Researcher: The target is a DUF1036 domain-containing protein from Alphaproteobacteria. Its site consists mainly of strands and loops.

Target sequence: MNAFRLSIALVVASCAFAPHPAKADFTVCNRTPDQVTVASAWVSPSGGFTSEGWWKLRACGGCERVVLRSETSDPHNYFFYAHGDGREWRGHSAFCTTPGAFKIGDAKRCIFGRRGQMKNFVHVTSRSGNHTHSLTGRSSSGRVCID

Starting minibinder, 88 residues: MEALKFYEQFYKRHKRENPDVTPMDDLYGYLLYVVTSYPREELKEYTRVFLEKLKDEPGFKEVLREIVEDYKDVPEMKPVVEVLEEYL

Folding the sequences together gives this model.
Amino acid sequence: MNAFRLSIALVVASCAFAPHPAKADFTVCNRTPDQVTVASAWVSPSGGFTSEGWWKLRACGGCERVVLRSETSDPHNYFFYAHGDGREWRGHSAFCTTPGAFKIGDAKRCIFGRRGQMKNFVHVTSRSGNHTHSLTGRSSSGRVCID
Amino acid sequence: MEALKFYEQFYKRHKRENPDVTPMDDLYGYLLYVVTSYPREELKEYTRVFLEKLKDEPGFKEVLREIVEDYKDVPEMKPVVEVLEEYL
């Protein structure tokens, strides 16, 4: 859907001098000293799951909205998988990914031959439908973020 | 046209959020989404729109050959593979 072309923004233009409050999005922020690569997954309006990647989050403060509220039918249940500097953030919810950029509908199935890779995503719940999840830790060399 | 709108939304969002992603990286991901998101009878139209936008990019045919080789035996990909072959 191309509603992001400002049509939605025009609907909320009456709040021009206040932050737009309707972005109930899932944001992942990298608070580690290394670049982190993230994939997300969410419940599709069709009732299945969609997965998407990859966002590259800069060290020490990179943030991206990895699920938009307008794309999910269940904004209380988000999923992410992340890796960087020999680390993984893994959970128990499997979704299909590929090595390059992807957006996969029906992501519980991985029909893409040798390029399809099921990854174990972290399940993140949100009461309000809006959530920021911070990835923390130090580098393998012991570095930490200096603000 | 829905296919054209989808291409523009997908490419622009991915490029903004992943500036190191090339148009040809997007092609692979886009085609996976088309196959998993739209009815089989629409797959060729969605595929052609993306290919027409990318046909002049460096490495276009090499990426198409890779996709065909990777997915020629995947039944769900057959309509997409058929269109890719038209551009080879």

Modeller: The structures and binding outcomes discussed here are computed predictions, not measurements. Each mutant is made from the current lead and compared with it.

Researcher: Binder E17, in helix 1, sits near the like-charged target E64. What does E17S do?

Modeller: Predicted affinity increases, and this becomes the current lead. S17 rests against target W55 and E64 and hydrogen-bonds to the K56 backbone. A small, neutral hydroxyl group probably relieves repulsion while adding a polar contact.

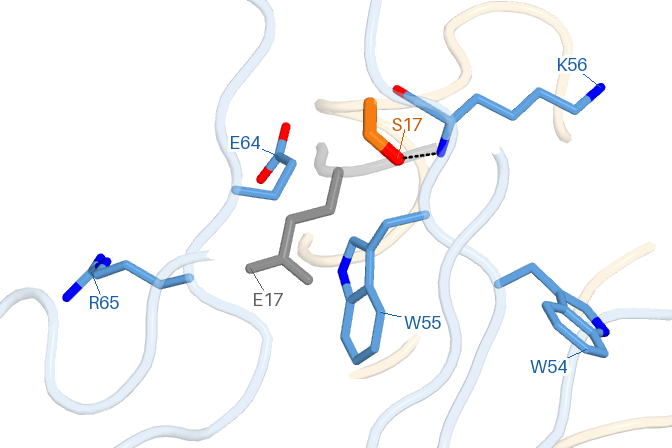
E17S near target W55, K56 and E64, with the old side chain gray, the new one orange and target residues blue. These views use one predicted model apiece and draw its polar contacts as dashes; the text counts only contacts that most of the models share.

Researcher: And H14Q/D25N/L32F? Binder H14 lies along target E52 to W55, hydrogen-bonding to E52 and the W54 backbone. In helix 2, D25 grazes target A101, while L32 meets target T98, I104 and F112.

Modeller: The mutant ranks lower. Q14 makes only glancing contacts, N25 still grazes A101, and F32 trades target I104 for F102. Losing the histidine's contacts is a plausible cause, though no replacement is isolated.

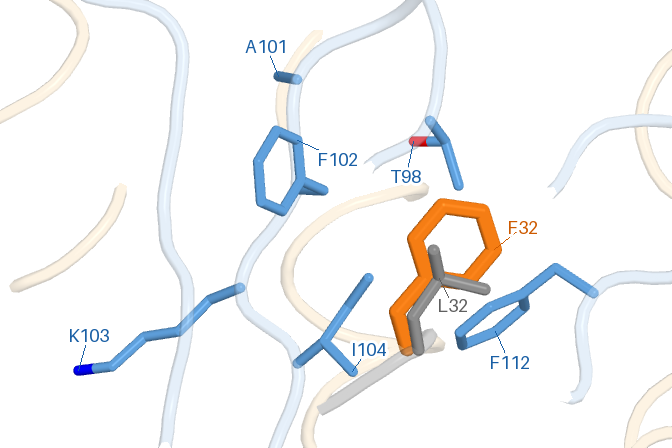
L32F near target T98, F102, I104 and F112.

Researcher: What about H14R alone, at that same spot beside target E52?

Modeller: Predicted binding is weaker, and the binder cannot be placed reliably. Arginine could complement the glutamate's charge, so I suspect histidine's compact ring matters more than charge here.

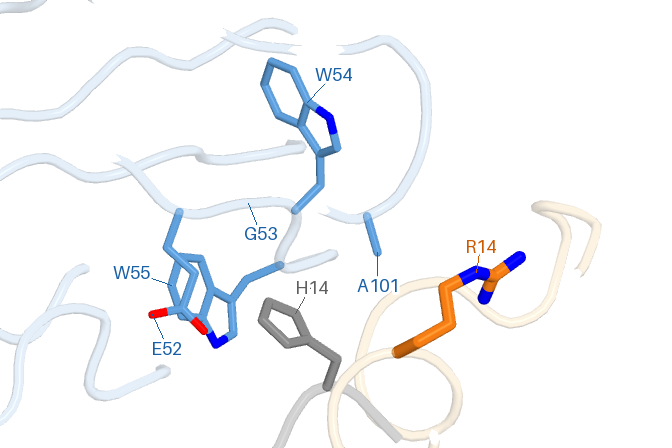
H14R near target E52, G53, W54 and W55.

Researcher: Binder Y46, in helix 3, has no consistent target contact. How does Y46I fare?

Modeller: It scores far above the current lead and is carried forward. I46 also stays off the interface. Elsewhere, binder N18 gains hydrogen bonds to the target W54 and K56 backbones, while binder H14 loses its bond to E52. Altered packing within the binder may be responsible, but direct contacts don't explain the gain.

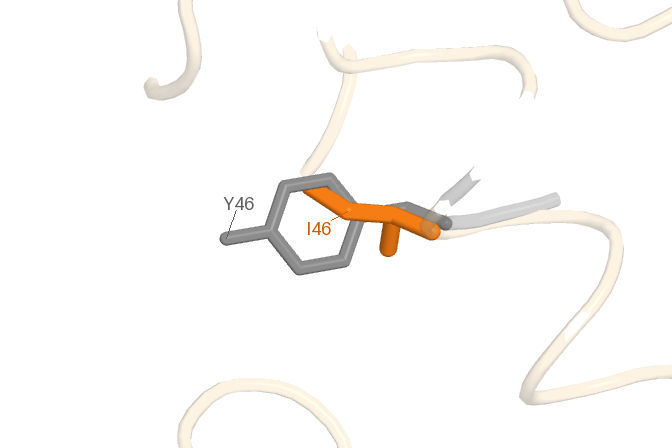
Y46I, with no target residue close enough to draw.

Researcher: What happens with F6D/R13Q/D26L? Binder F6 lacks a steady partner, and D26 brushes target A101. R13 forms a salt bridge with target E52, touches W55 and L68, and hydrogen-bonds to the R65 backbone.

Modeller: This ranks higher and becomes the current lead. D6 forms a salt bridge with target K103, despite lying near target E71. Q13 keeps the R65 and L68 contacts, L26 still brushes A101, and binder H14 regains its E52 bond. The new charge pair may help, but the credit belongs to the set.

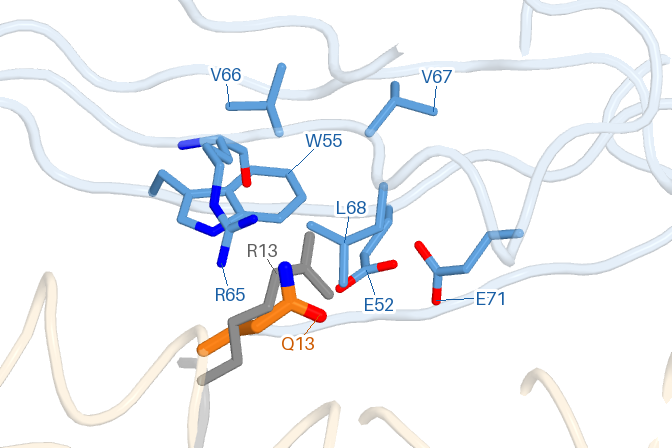
R13Q near target E52, W55, R65 and L68.

Researcher: Consider R16L/L26I/L32F. Binder R16 pairs with target E64, L26 skims target A101, and L32 sits against target T98, I104 and F112.

Modeller: Predicted affinity decreases sharply. L16 loses the salt bridge, and binder D6 loses its own with target K103, while I26 and F32 keep the same neighbours. Both mutants containing L32F rank lower, hinting that the ring is too bulky, although neither tests it alone.

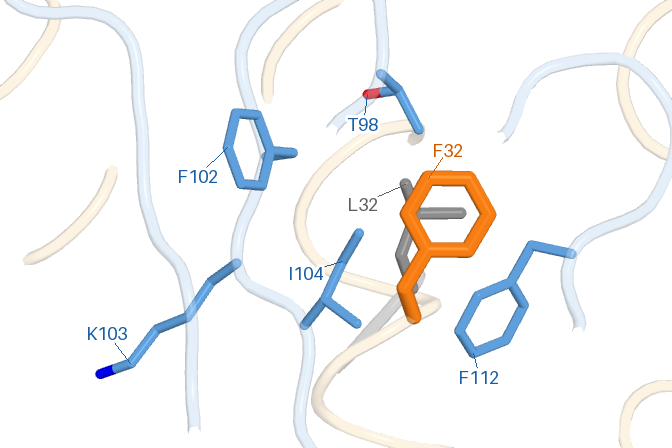
L32F beside target T98, I104 and F112.

Researcher: And L32M/V35I/Y71A? Besides that leucine, this changes binder V35, which grazes target I111, and helix 4's Y71, which leans on target F112 and R115.

Modeller: It scores below the current lead. M32 retains leucine's partners and I35 reaches F112, but A71 has no lasting contact. The added bulk at position 35 may not make up for removing an aromatic ring from this target loop.

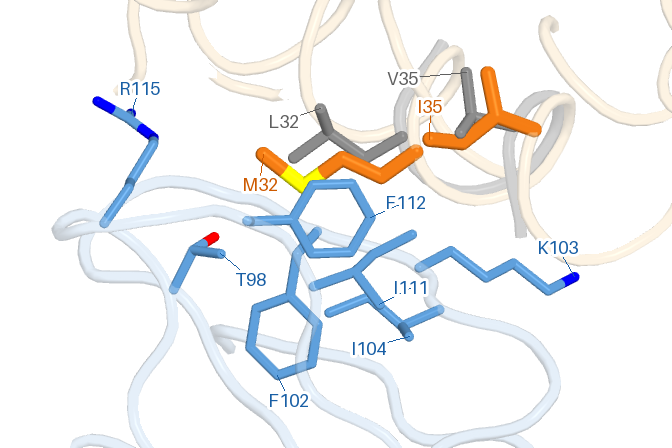
L32M and V35I near target I104, I111 and F112, with the old binder overlaid on the new pose.

Researcher: Binder S17 touches target W55 and E64 and bonds to the K56 backbone. What does the reversal S17E show?

Modeller: It is predicted to be damaging. Glutamate loses the W55 contact and the backbone bond, and puts negative charge beside E64 again. That supports the idea that this spot suits a small, neutral side chain.

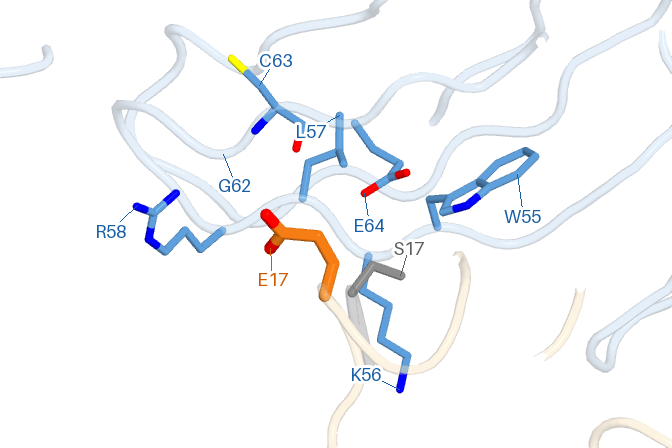
S17E near target W55, K56 and E64.

Researcher: How about D25Q, where the binder's aspartate only brushes target A101?

Modeller: The ranking is essentially unchanged, so the current lead stays. Q25 is just as peripheral, which probably explains why the charge matters little.

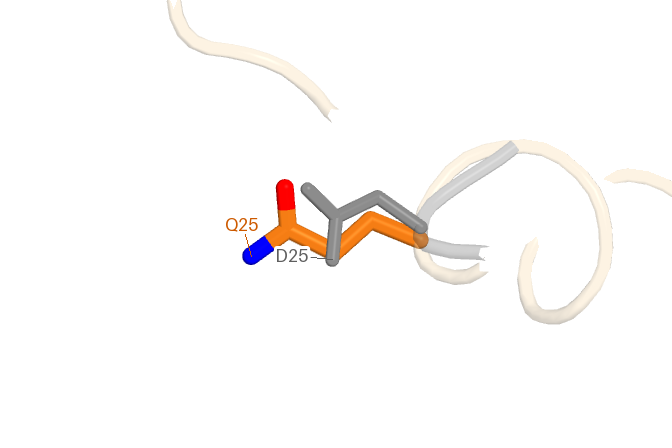
D25Q, with no target residue near enough to show.

Researcher: Binder Q13 contacts target L68 and the R65 backbone. What follows from Q13F?

Modeller: It is predicted to be tolerated, but isn't kept. The ring lies against target W55, R65, V66 and L68, without the backbone hydrogen bond. Broader packing may roughly repay that loss.

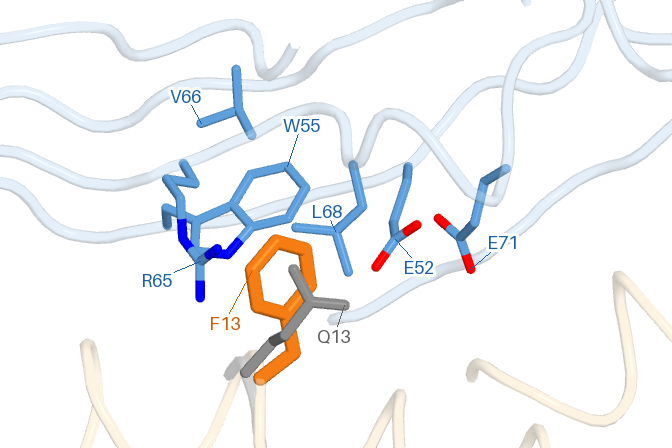
Q13F near target W55, R65, V66 and L68.

Researcher: Take Q9E/F10M/Y28Q. Binder Q9 touches target L68 and hydrogen-bonds to E71. F10 covers target E52 and A101 to K103, and Y28 skims target R115.

Modeller: Predicted binding is weaker. E9 loses steady contact and M10 keeps only K103, although Q28 bonds to the target A101 backbone. Binder D6 also loses its salt bridge. Repulsion from target E71 and the missing ring could both contribute.

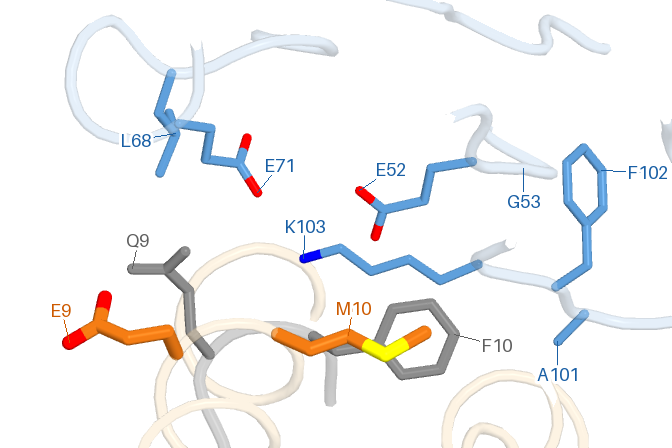
F10M and Q9E near target E52, L68, E71 and K103.

Researcher: What about Y28E alone, replacing that tyrosine at the edge of target R115?

Modeller: The mutant ranks lower. E28 forms a salt bridge with R115, but binder D6 loses its bridge to target K103, and binder H14 stops packing against target W54. The local gain seems to cost more elsewhere.

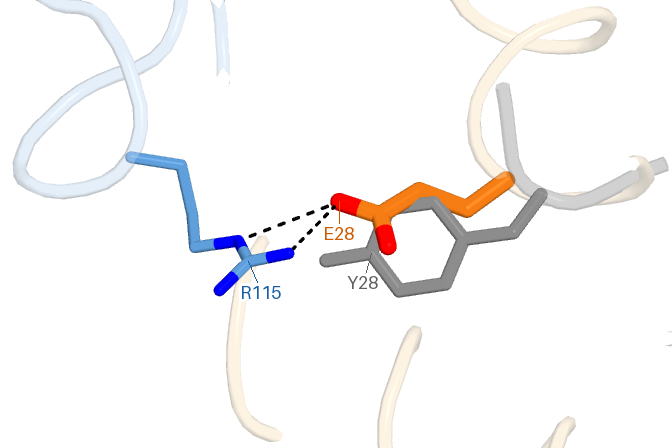
Y28E beside target R115.

Researcher: Binder D70, in helix 4, forms salt bridges with target R114 and R115. How does D70Q compare?

Modeller: It scores about level and isn't adopted. Q70 still rests on R115 without the charge pairing, while binder Y28 and Y71 gain hydrogen bonds to that arginine, perhaps compensating.

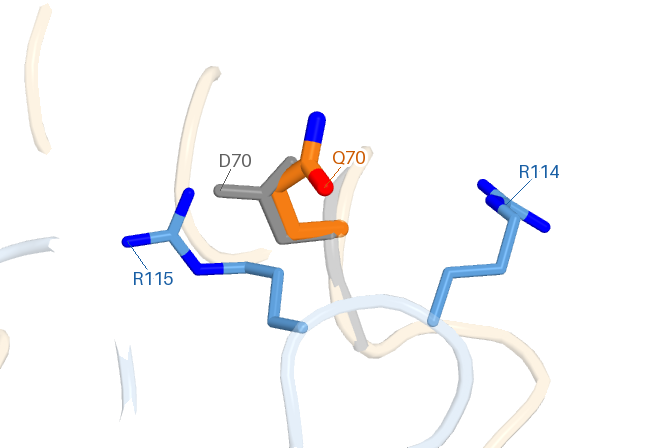
D70Q beside target R114 and R115.

Researcher: And D6F/Y33R/V35S? Binder D6 pairs with target K103, and V35 grazes target I111. Y33 spans target T50 and K103 to G105, with a backbone-to-backbone hydrogen bond to K103.

Modeller: Predicted binding is much weaker. F6 has no stable partner, and S35 only skims target F112. R33 keeps the backbone bond but loses T50 and I104, and binder T36 loses its hold on target G105. Disruption along this strand probably matters, though the replacements' effects can't be separated.

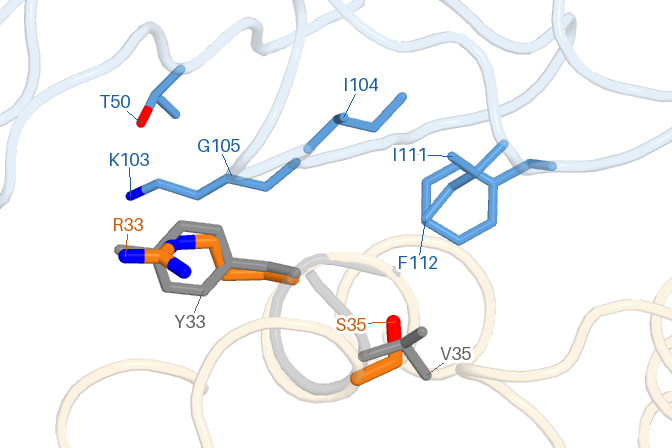
Y33R and V35S near target T50, K103, G105 and F112.

Researcher: What does R16L do by itself, given the binder arginine's salt bridge with target E64?

Modeller: Predicted affinity hardly moves, and the current lead stays. L16 makes only faint contact with E64, so the bridge looks dispensable. The large drop with R16L/L26I/L32F therefore probably comes from the other replacements or from the combination.

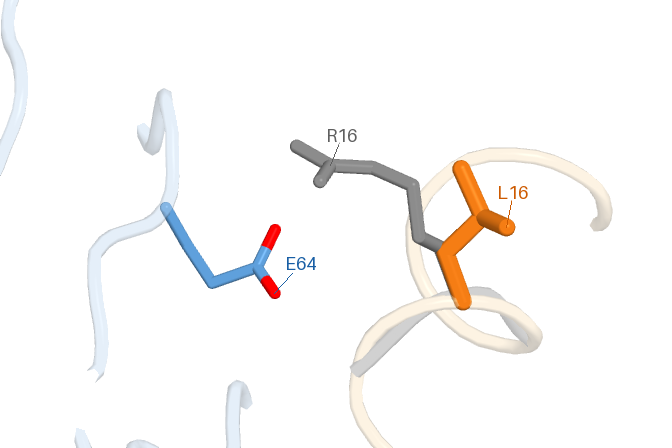
R16L beside target E64.

Researcher: How about Q13R/S37E/D70N? Binder Q13 meets target R65 and L68, S37 brushes target G105, and D70 pairs with target R114 and R115.

Modeller: It ranks about the same and isn't kept. R13 gains salt bridges to target E52 and E71, and E37 settles against G105. N70 touches R115 but loses the charge pairing. The gains and losses may cancel, or each may be small.

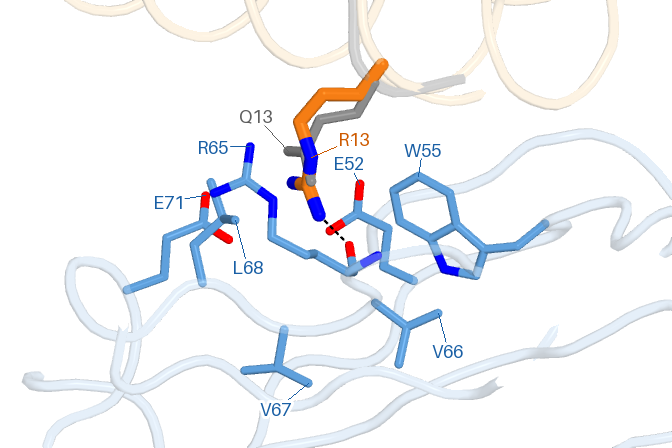
Q13R near target E52, W55, R65, L68 and E71.

Researcher: Which design ranks highest overall?

Modeller: The one carrying F6D/R13Q/E17S/D26L/Y46I. It scores far above the start, and its interface is predicted with confidence.

Final sequence: MEALKDYEQFYKQHKRSNPDVTPMDLLYGYLLYVVTSYPREELKEITRVFLEKLKDEPGFKEVLREIVEDYKDVPEMKPVVEVLEEYL

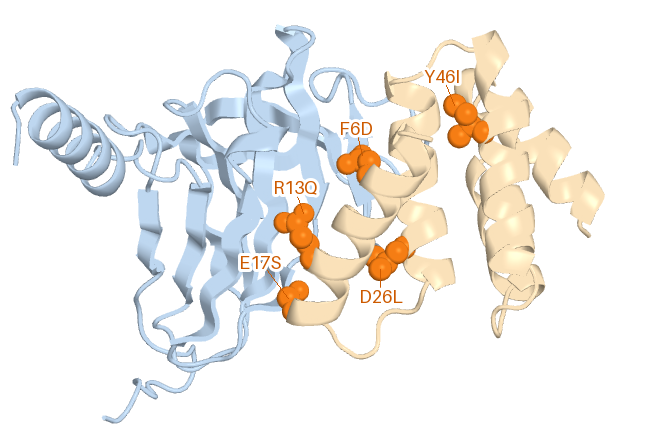
The final complex, with the target pale blue, the binder pale orange and side chains that differ from the start as orange spheres.

Researcher: What does this target want from a binder?

Modeller: In binder helix 1, the predictions favor histidine at 14 against target E52 to W55, and a small, neutral hydrogen-bonding residue at 17. Evidence from combined replacements also supports aspartate at 6 near target K103, glutamine at 9 and an aromatic ring at 10.

In helix 2, they favor Y33 and T36 along the target's K103 to G105 strand, with binder L32 and helix 4's Y71 around target F112, though none is tested alone. Away from the interface, isoleucine at 46 is strongly preferred to tyrosine. Binder positions 13, 16, 25 and 70 tolerate the alternatives tried.

The predictions argue against arginine at 14 and glutamate at 17 or 28, and less certainly against phenylalanine at 32 or removing the rings at 10, 33 and 71. Overall, they favor preserving close packing and backbone hydrogen bonds over simply adding salt bridges.